Side-chain swaps in a minibinder against ExuR

The target was the putative HTH-type transcriptional repressor ExuR from Bacillota.

Target sequence: MEEMKRMTLEEIAAAIGISRTTIYKVLAGKGNVSEKTRHTVMEALERYHYVQNKNARNLAMNRQYTIGYAGFRSRSANYFAPKVRAGIDRAVEEFGDDGLHVVIAEFDVEKPWEQAEAVERMLVQGIRDFVLAFSDEQVIEVILEQLKREGCRVVLLSRNLGKEHENYYVGVDYYKSGQLAAELLGKMLSGKGKVFIPVTAEYGGNQDIQARLAGFLKKLEEYPEYEVLPIVHGLMEGERVYEETVSCIEREPALVGIFDLTYRLDMTAKALRDSGRWDIKLVGFDLYTEIEKDIEDSTIDAVVYQDLSKQAYLGMKILFEEMCDGIVHEKRNFYSKLEIIMSGNLCCFRDE

Starting binder sequence: MEFKELLKQADELIAKLNAGEGEPEEMAKRVSEIFDMLEDRMNEFKRLYKETTDKKLKALYKIGINDADTNLKHLGFAYFEWRKRQ

The two are predicted to dock like this:
Amino acid sequence: MEEMKRMTLEEIAAAIGISRTTIYKVLAGKGNVSEKTRHTVMEALERYHYVQNKNARNLAMNRQYTIGYAGFRSRSANYFAPKVRAGIDRAVEEFGDDGLHVVIAEFDVEKPWEQAEAVERMLVQGIRDFVLAFSDEQVIEVILEQLKREGCRVVLLSRNLGKEHENYYVGVDYYKSGQLAAELLGKMLSGKGKVFIPVTAEYGGNQDIQARLAGFLKKLEEYPEYEVLPIVHGLMEGERVYEETVSCIEREPALVGIFDLTYRLDMTAKALRDSGRWDIKLVGFDLYTEIEKDIEDSTIDAVVYQDLSKQAYLGMKILFEEMCDGIVHEKRNFYSKLEIIMSGNLCCFRDE
Amino acid sequence: MEFKELLKQADELIAKLNAGEGEPEEMAKRVSEIFDMLEDRMNEFKRLYKETTDKKLKALYKIGINDADTNLKHLGFAYFEWRKRQ
């Protein structure tokens, strides 16, 4: 069957000898249209397979909706930025014909001031609607003060502030993610023993890490048989993560569990593998190429996962709905699912 | 009511219809009211368009005609689809 050409409403109106305004009256249920006319209009709309084109309304009204995205690139090239980009691309594919445009700026996670520079360039372009994935809490606070003065709308993506704010948040509840990790360890461990918690650099300047730690420690109170060792902070480089983990394993024969709050879970896992201590349970966060093998062989017993692509899509959708349709969301926090990945379900999270 | 405010109210009503909100009797009444106001304003702009010789004013009235027509179309379709879901 050949593909039928769709008629415009103007073409349909001409074909049946009825004005566009009369067609609108039929659709709106106005009572001053004869039943003969109503039947004629409805039959024609069905016969010619008319489908309303919402993007024609936006184009005819000369409306364009530009969102600025500024977010970090992680040290792993295959982790944060590509997944966020995929979610943005999905939003543009779905809403682009309705007038959505996205300007993307990605910055080095170690150079957070570049986010401020990107946002300033976007403000100069006239952009007033932003989705922001920040790497430094002090820098983002300065950005948010500026954006408030400019009357901008903002979605914080994947990381939230540790205090109340008026902006949207799309991401996980980090306190609950820490609680879930503690529950995993408490249910996987038996007997009694000690728990090691390696933590990434600059503990006090990373609110998502602080929330995960707080949630973990609170939930672990339900498992008093496990004692938390003095917490090791400041672990940025993979070599340091490895060395501190090996040292802990050697120093603490009663070690039974590790709750990893570093960006180098792969190096924590390597330390366990090299030690031969297969009895120690390891729980961490996220899914990236470097740790897949360690999950498969259960060196990493579980990770708590978040769908970054879906978060990015939703952030764009929330702003677009407000910009285009005037839909103002009453809730400010859009928490995404926390999912557990273990060896048994890892295959469900791999791209084909 | 100013035309800009009428367009804003039409946009809000269309958004409610697209979201599936509202009670049947209330929505039918509100849709009819906004429809009539848009149609009246469109006809007013058409009259002014025919009467003026000022090129700048003709362009502004043409914009008003197009805005009203577009909103009448979207309101009609939004209400039609909303009724199906009731």
């Amino acid at each position: 069957m050949e593909e039928m050409k769709r008629m415009t409403l103007e073409e349909i109106a001409a074909a049946i000898g009825i004005s566009r305004t009369t067609i609108y009256k039929v659709l709106a249920g106005k009572g001053n249209v004869s039943e003969k006319t109503r039947h004629t209009v409805m039959e024609a709309l069905e016969r010619y397979h008319y489908v309303q084109n919402k993007n024609a309304r936006n184009l005819a009204m000369n409306r364009q909706y530009t969102i600025g995205y500024a977010g970090f690139r992680s040290r792993s090239a295959n982790y944060f930025a590509p997944k966020v980009r995929a979610g943005i691309d999905r939003a543009v594919e779905e809403f682009g014909d309705d007038g959505l445009h996205v300007v993307i700026a990605e910055f080095d996670v170690e150079k957070p001031w570049e986010q401020a520079e990107a946002v300033e360039r976007m403000l100069v372009q006239g952009i007033r609607d932003f989705v922001l994935a920040f790497s430094d809490e002090q820098v983002i606070e300065v950005i948010l003060e500026q954006l408030k003065r400019e009357g901008c709308r903002v979605v914080l993506l994947s990381r939230n502030l540790g205090k109340e704010h008026e902006n949207y948040y799309v991401g996980v509840d980090y306190y609950k993610s820490g609680q879930l990790a503690a529950e995993l360890l408490g249910k996987m461990l038996s007997g009694k023993g000690k728990v090691f918690i390696p933590v990434t650099a600059e503990y006090g300047g990373n609110q998502d890490i602080q929330a995960r730690l707080a949630g973990f420690l609170k939930k672990l109170e339900e498992y008093p048989e496990y004692e938390v060792l003095p917490i090791v902070h400041g672990l940025m480089e993979g070599e340091r993560v490895y060395e501190e983990t090996v040292s802990c394993i050697e120093r603490e024969p009663a070690l039974v569990g590790i709750f990893d709050l570093t960006y180098r879970l792969d190096m924590t896992a390597k330390a366990l593998r090299d030690s031969g201590r297969w009895d120690i349970k390891l729980v961490g966060f996220d899914l990236y190429t470097e740790i897949e093998k360690d999950i498969e062989d259960s060196t990493i017993d579980a990770v708590v996962y978040q769908d970054l692509s879906k978060q990015a899509y939703l952030g764009m959708k929330i702003l677009f709905e407000e910009m285009c349709d005037g839909i103002v969301h009453e809730k400010r926090n859009f928490y995404s699912k926390l999912e557990i990945i273990m060896s048994g379900n890892l295959c469900c999270f791999r791209d084909e | 009511m100013e035309f800009k405010e009428l367009l804003k109210q039409a946009d809000e009503l269309i958004a409610k219809l697209n979201a599936g909100e509202g009670e049947p009797e209330e929505m039918a009444k509100r849709v009819s009211e906004i429809f009539d106001m848009l149609e009246d304003r469109m006809n007013e702009f058409k009259r002014l368009y025919k009467e003026t010789t000022d090129k700048k004013l003709k362009a502004l009235y043409k914009i008003g005609i197009n805005d009203a027509d577009t909103n009448l179309k979207h309101l009609g379709f939004a209400y039609f689809e909303w009724r199906k879901r009731q």

All structures and outcomes described here were computed, and none was measured.

The first mutant changed Gly76 to Met in helix 3 of the starting binder, which served as the initial reference and had no reliable placement on the target. The predicted grip was loosened. The mutant could not be placed either, so no contacts explained the loss.

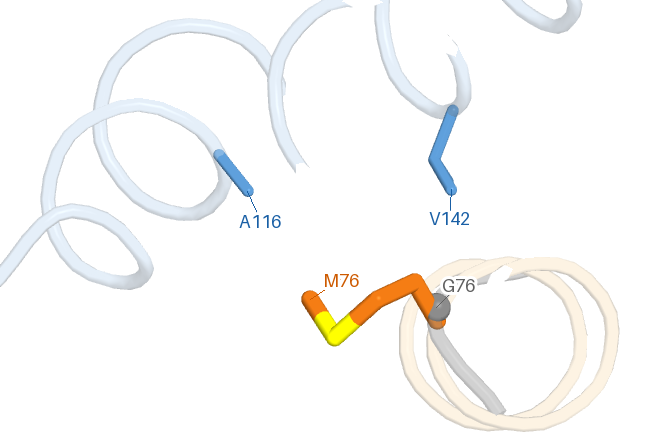
Gly76 to Met with target Ala116 and Val142, showing the old side chain in gray, the new in orange and target residues in blue. Here and below, any dashes link polar atoms that lie close in one sampled model; the description keeps to bonds found in a majority of the models.

In helix 2, Phe35, whose partners were likewise unknown, was swapped to Trp. Given this larger ring, binding was expected to diminish. The binder's position remained uncertain, as did the cause.

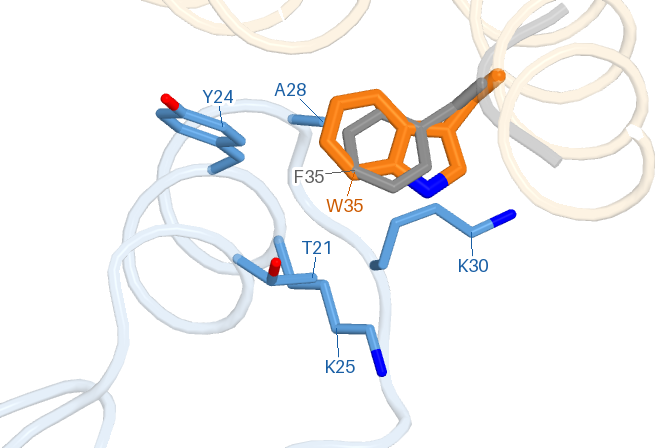
Phe35 to Trp, with target Tyr24, Lys25, Ala28 and Lys30.

Ile14 to Glu in helix 1 was paired with Gly76 to Trp, neither old residue having known contacts. Predicted affinity was lower than the reference's, again without a dependable structure to interpret.

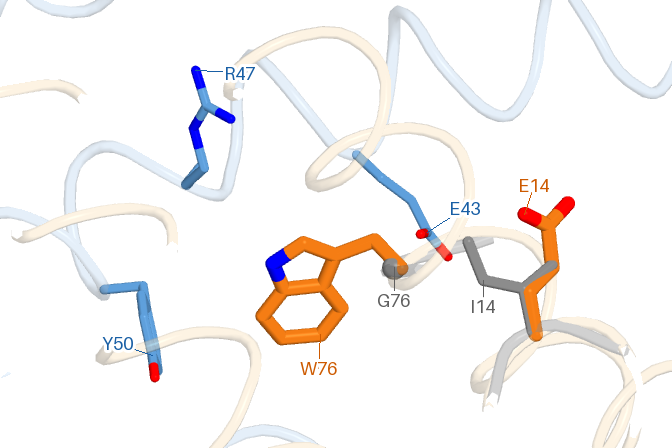
Gly76 to Trp and Ile14 to Glu, with target Glu43, Arg47 and Tyr50.

The still unplaced binder was altered by Asp11 to Arg in helix 1 and Ser32 to Asp in helix 2. Its modelled grip tightened, and this mutant became the reference. A defined complex emerged, with Arg11 hydrogen bonding to the backbone of target Met323 and Cys324, and Asp32 forming a salt bridge with target Lys30. Either polar anchor, or both, may have settled the binder.

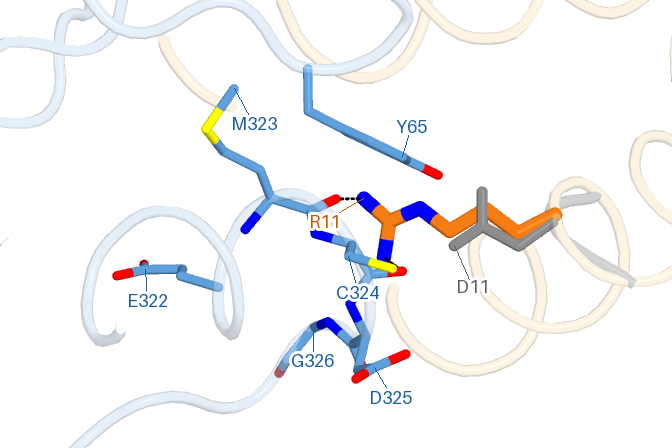
Asp11 to Arg, with target Tyr65, Met323 and Cys324.

Ala59 to Leu and Phe80 to His came together in helix 3. Ala59 had rested against target Lys148, and Phe80 against target Leu27, Met42 and Val51. Expected binding was greatly diminished, and the binder lost its defined position. Crowding at 59 or a more polar ring at 80 might have been responsible.

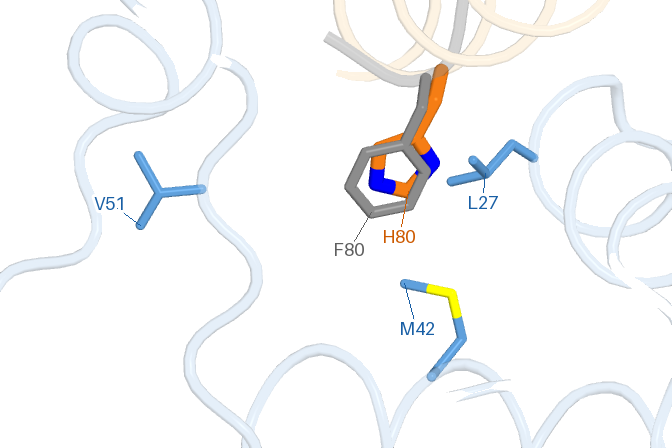
Phe80 to His, with target Leu27, Met42 and Val51.

The next mutant combined Arg11 to Asn with Leu72 to Met in helix 3. Arg11 had bonded to the target backbone, while Leu72 lay against target Tyr24. Computed affinity fell below the reference's, and the placement became unreliable. Asparagine may have been too short to reach that backbone, although the methionine could also have contributed.

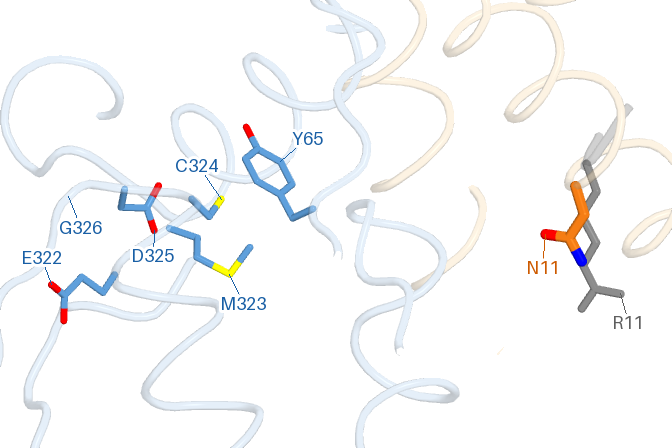
Arg11 to Asn, with target Tyr65, Met323 and Cys324.

Lys73, which touched target Leu9 and Tyr24 from helix 3, was changed to Gln. The predicted grip tightened, and the swap was kept. Gln73 held the same neighbours, while binder Arg11 gained contact with target Tyr65 and binder Asp32 added a backbone hydrogen bond to target Lys30. A neutral amide probably suited this largely nonpolar patch better than a charge, which is costly to shield from water.

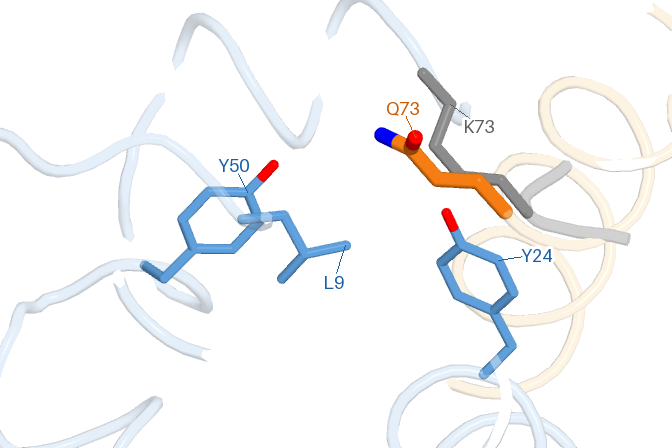
Lys73 to Gln, with target Leu9, Tyr24 and Tyr50.

Asp67 to Asn and Phe80 to Asn followed in helix 3. Asp67 had formed a salt bridge with target Arg153, and Phe80 had covered target Leu27, Met42 and Val51. With both swaps, binding was expected to weaken. The binder shifted, bringing Asn67 against target Glu120 and leaving Asn80 on target Leu27 alone. New salt bridges from binder Lys4 and Arg11 to target Glu145 and Glu120, respectively, apparently failed to offset the lost contacts.

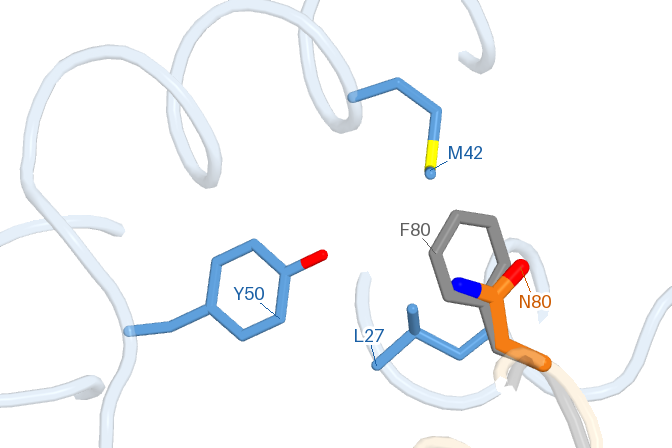
Phe80 to Asn, with target Leu27, Met42 and Tyr50.

Asp67 to Asn, removing the charge paired with target Arg153, was next joined by Arg83 to Lys, where helix 3 grazed target Val26, Leu27 and Gly29. Predicted affinity was lower than the reference's. Lys83 found no lasting partner, and the binder shifted again, setting Asn67 against target Glu120 and taking Arg11 off target Tyr65 and Cys324. The effects of the two swaps could not be separated.

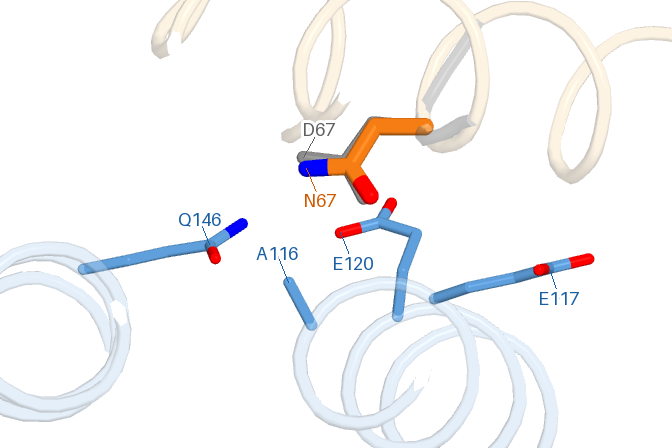
Asp67 to Asn, with target Ala116, Glu117, Glu120 and Gln146.

The binder was then altered by Phe35 to Met and Lys56 to Met. Phe35 had nestled among target Tyr24, Lys25, Ala28 and Lys30, whereas Lys56 in helix 3 had no regular partner. The modelled grip loosened sharply, leaving no trustworthy placement. Losing the broad aromatic face seemed the likelier cause, though that swap was not tested alone.

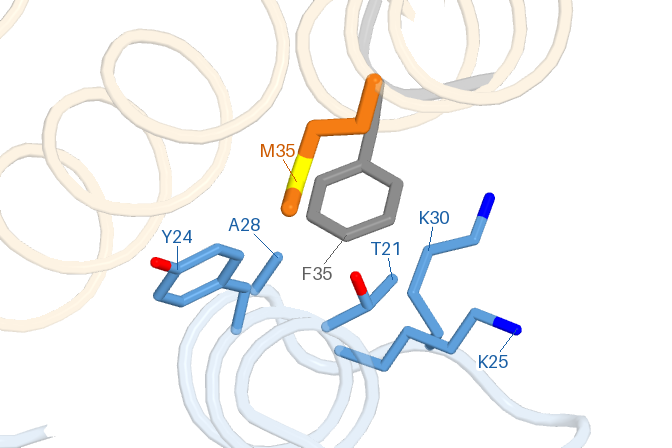
Phe35 to Met, with target Tyr24, Lys25, Ala28 and Lys30.

Lys46 to Glu, at a helix 2 position without stable target contacts, was combined with Asp67 to Asn, at the bridge to target Arg153. Given this pair, the model expected poorer binding. Glu46 remained unengaged, while Asn67 met target Glu120 in another shifted complex. The recurring movement pointed to the swap at 67 as its cause.

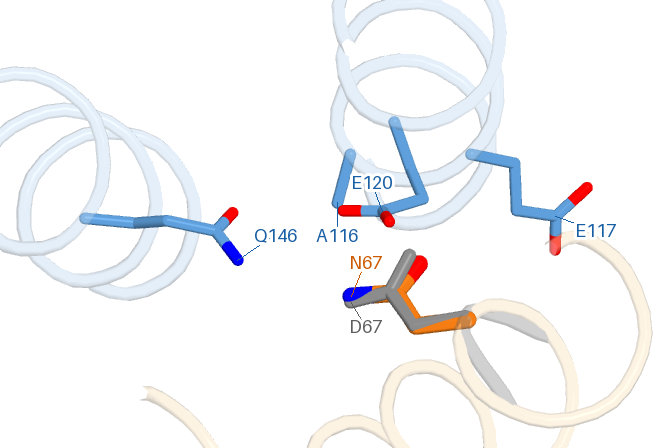
Asp67 to Asn, with target Ala116, Glu117, Glu120 and Gln146.

A triple mutant carried Asp32 to Gln, Leu72 to Phe and Tyr79 to Phe. The old residues had engaged target Lys30, Tyr24 and Ala28, respectively. Computed affinity was far below the reference's, and the binder could not be positioned with confidence. Glutamine could not preserve the salt bridge, but added bulk at 72 or the missing hydroxyl at 79 may also have mattered.

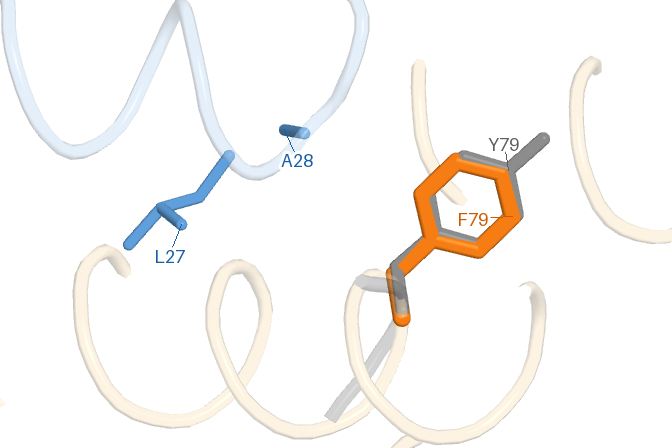
Tyr79 to Phe, with target Leu27 and Ala28.

Another mutant combined Asn18 to Glu in helix 1 with His74 to Arg and Phe77 to Tyr in helix 3. Asn18 had brushed target Met61, Asn62 and Gln64, His74 had touched that same glutamine, and Phe77 had leaned on target Leu27 and Tyr50. The predicted grip was much looser, with no clear docking position. A hydroxyl on the nonpolar contact at 77 was one possible cause, and the new charges were another.

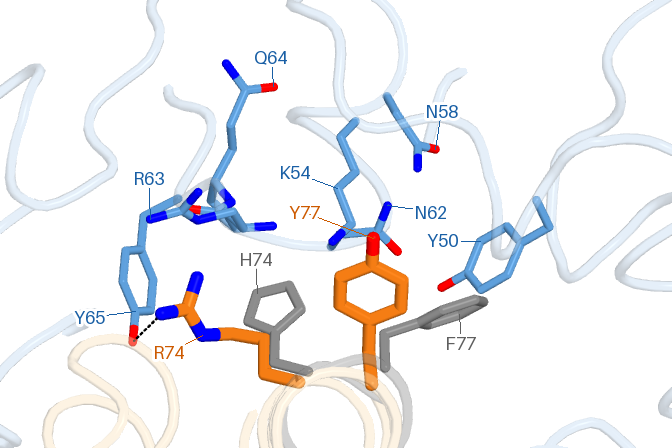
Phe77 to Tyr and His74 to Arg, with target Tyr50, Asn62 and Gln64.

Ala59 to Ile, Lys62 to Gln and Asp67 to Asn were made together along helix 3. In this reference Ala59 had no persistent partner, Lys62 touched target Glu150 and Gly151, and Asp67 paired with target Arg153. Binding was expected to improve, and all three swaps were carried forward.

The binder shifted, so that Ile59 skimmed target Trp113, Asp136 and Val139, Gln62 lay on target Trp113, and Asn67 met target Glu120. Binder Glu2 and Arg11 formed salt bridges with target Arg149 and Glu120, respectively. Asn67 had appeared in three losing mutants, which suggested that the shifted arrangement paid off once Ile59, Gln62 or both complemented the surface around target Trp113.

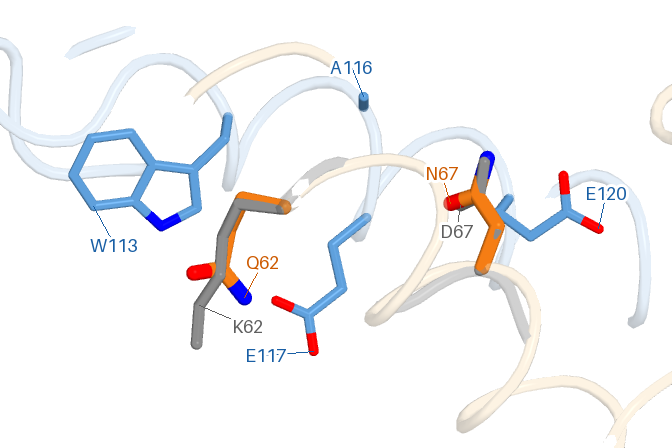
Lys62 to Gln and Asp67 to Asn, with target Trp113, Ala116, Glu117 and Glu120.

Asn67 to Met was then paired with Phe77 to Thr. Asn67 had adjoined target Glu120, and Phe77 had spanned target Leu9, Leu27, Tyr50 and Gln52. Predicted affinity was far lower than the reference's. Met67 kept its neighbour, but Thr77 made only glancing contact with target Leu27, Tyr50 and Val51, and binder Glu2 lost its salt bridge. Small, polar threonine probably could not fill the ring's place, although Met67 may have shared the blame.

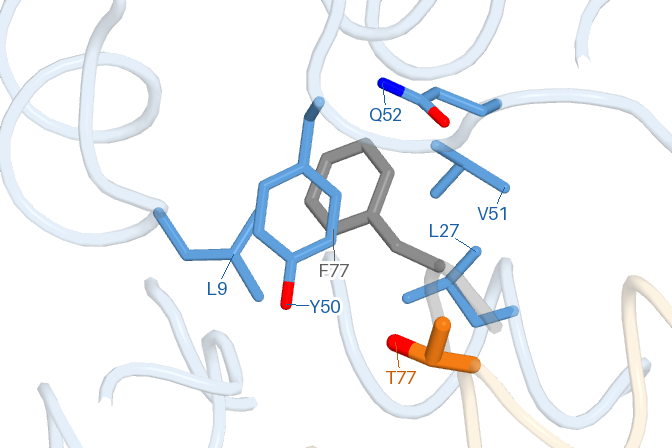
Phe77 to Thr, with target Leu9, Leu27, Tyr50 and Gln52.

The binder was next altered by Ala10 to Ser, at a helix 1 site without a steady partner, and Phe80 to Asn, where the ring touched target Leu27 and Met42. Its computed grip tightened, making this the reference. Ser10 stayed unengaged and Asn80 retained only target Leu27. Binder Gln73 gained a hydrogen bond to target Tyr50, which may have helped, although binder Arg85 approached the like charge of target Arg57. The contacts did not fully explain the gain, and Asn80's earlier appearance in a losing mutant suggested that context mattered.

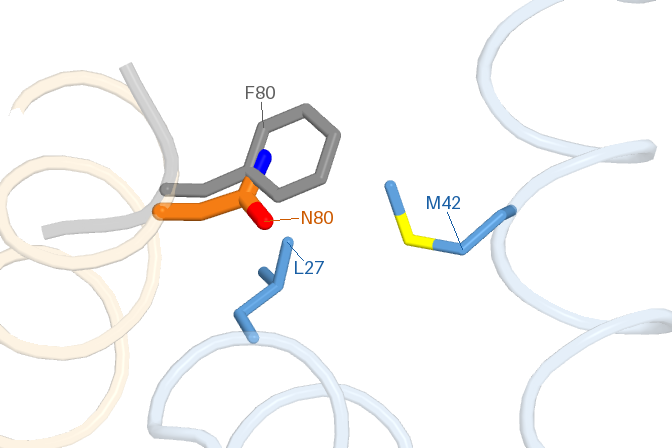
Phe80 to Asn, with target Leu27 and Met42.

Lys4 to Asp in helix 1 was combined with Gln62 to Trp and Thr70 to Asn in helix 3. Lys4 had touched target Glu145 and Arg149, Gln62 target Trp113, and Thr70 target Glu120 and Arg121. Given these swaps, expected binding diminished. Asp4 formed a salt bridge with target Arg149 and Trp62 added a hydrogen bond to target Glu117, but Asn70 only grazed the target. Looser packing at 70 may have outweighed the new bonds.

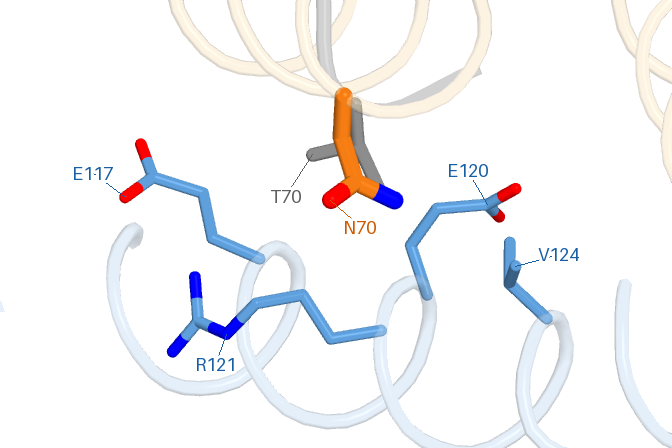
Thr70 to Asn, with target Glu117, Glu120, Arg121 and Val124.

The best design therefore carried Ser10, Arg11, Asp32, Ile59, Gln62, Asn67, Gln73 and Asn80. It had a confidently modelled interface and was predicted to bind far better than the starting binder.

Final binder sequence: MEFKELLKQSRELIAKLNAGEGEPEEMAKRVDEIFDMLEDRMNEFKRLYKETTDKKLKILYQIGINNADTNLQHLGFAYNEWRKRQ

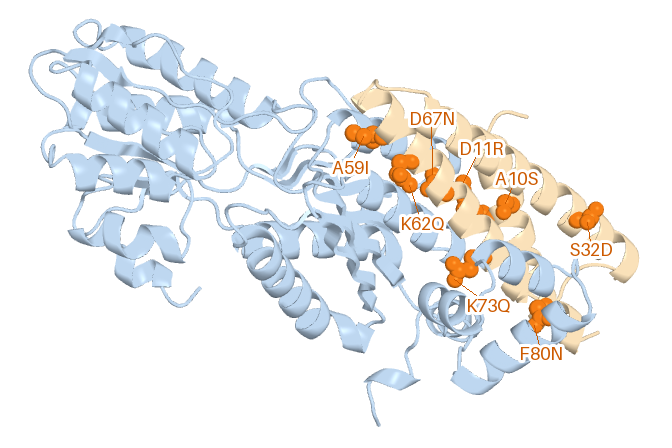
The whole final complex, with the target pale blue, the binder pale orange and side chains that differ from the start as orange spheres.

The predictions favored a binder spanning two target patches. On the first, around target Tyr24, Leu27 and Tyr50, they favored phenylalanine at binder positions 35 and 77, leucine at 72 and a neutral amide at 73, with an acid at 32 facing target Lys30. On the second, from target Trp113 to Glu150, they favored arginine at binder position 11 to reach the acidic side chains, amides at 62 and 67 together with isoleucine at 59, and close packing by Ile63 and Thr70. Of the retained swaps, only Gln73 was tested alone. The predictions discouraged replacing either phenylalanine, giving up the charges at 11 and 32, or introducing Asn67 without the accompanying swaps at 59 and 62, though most of that evidence also came from combined swaps.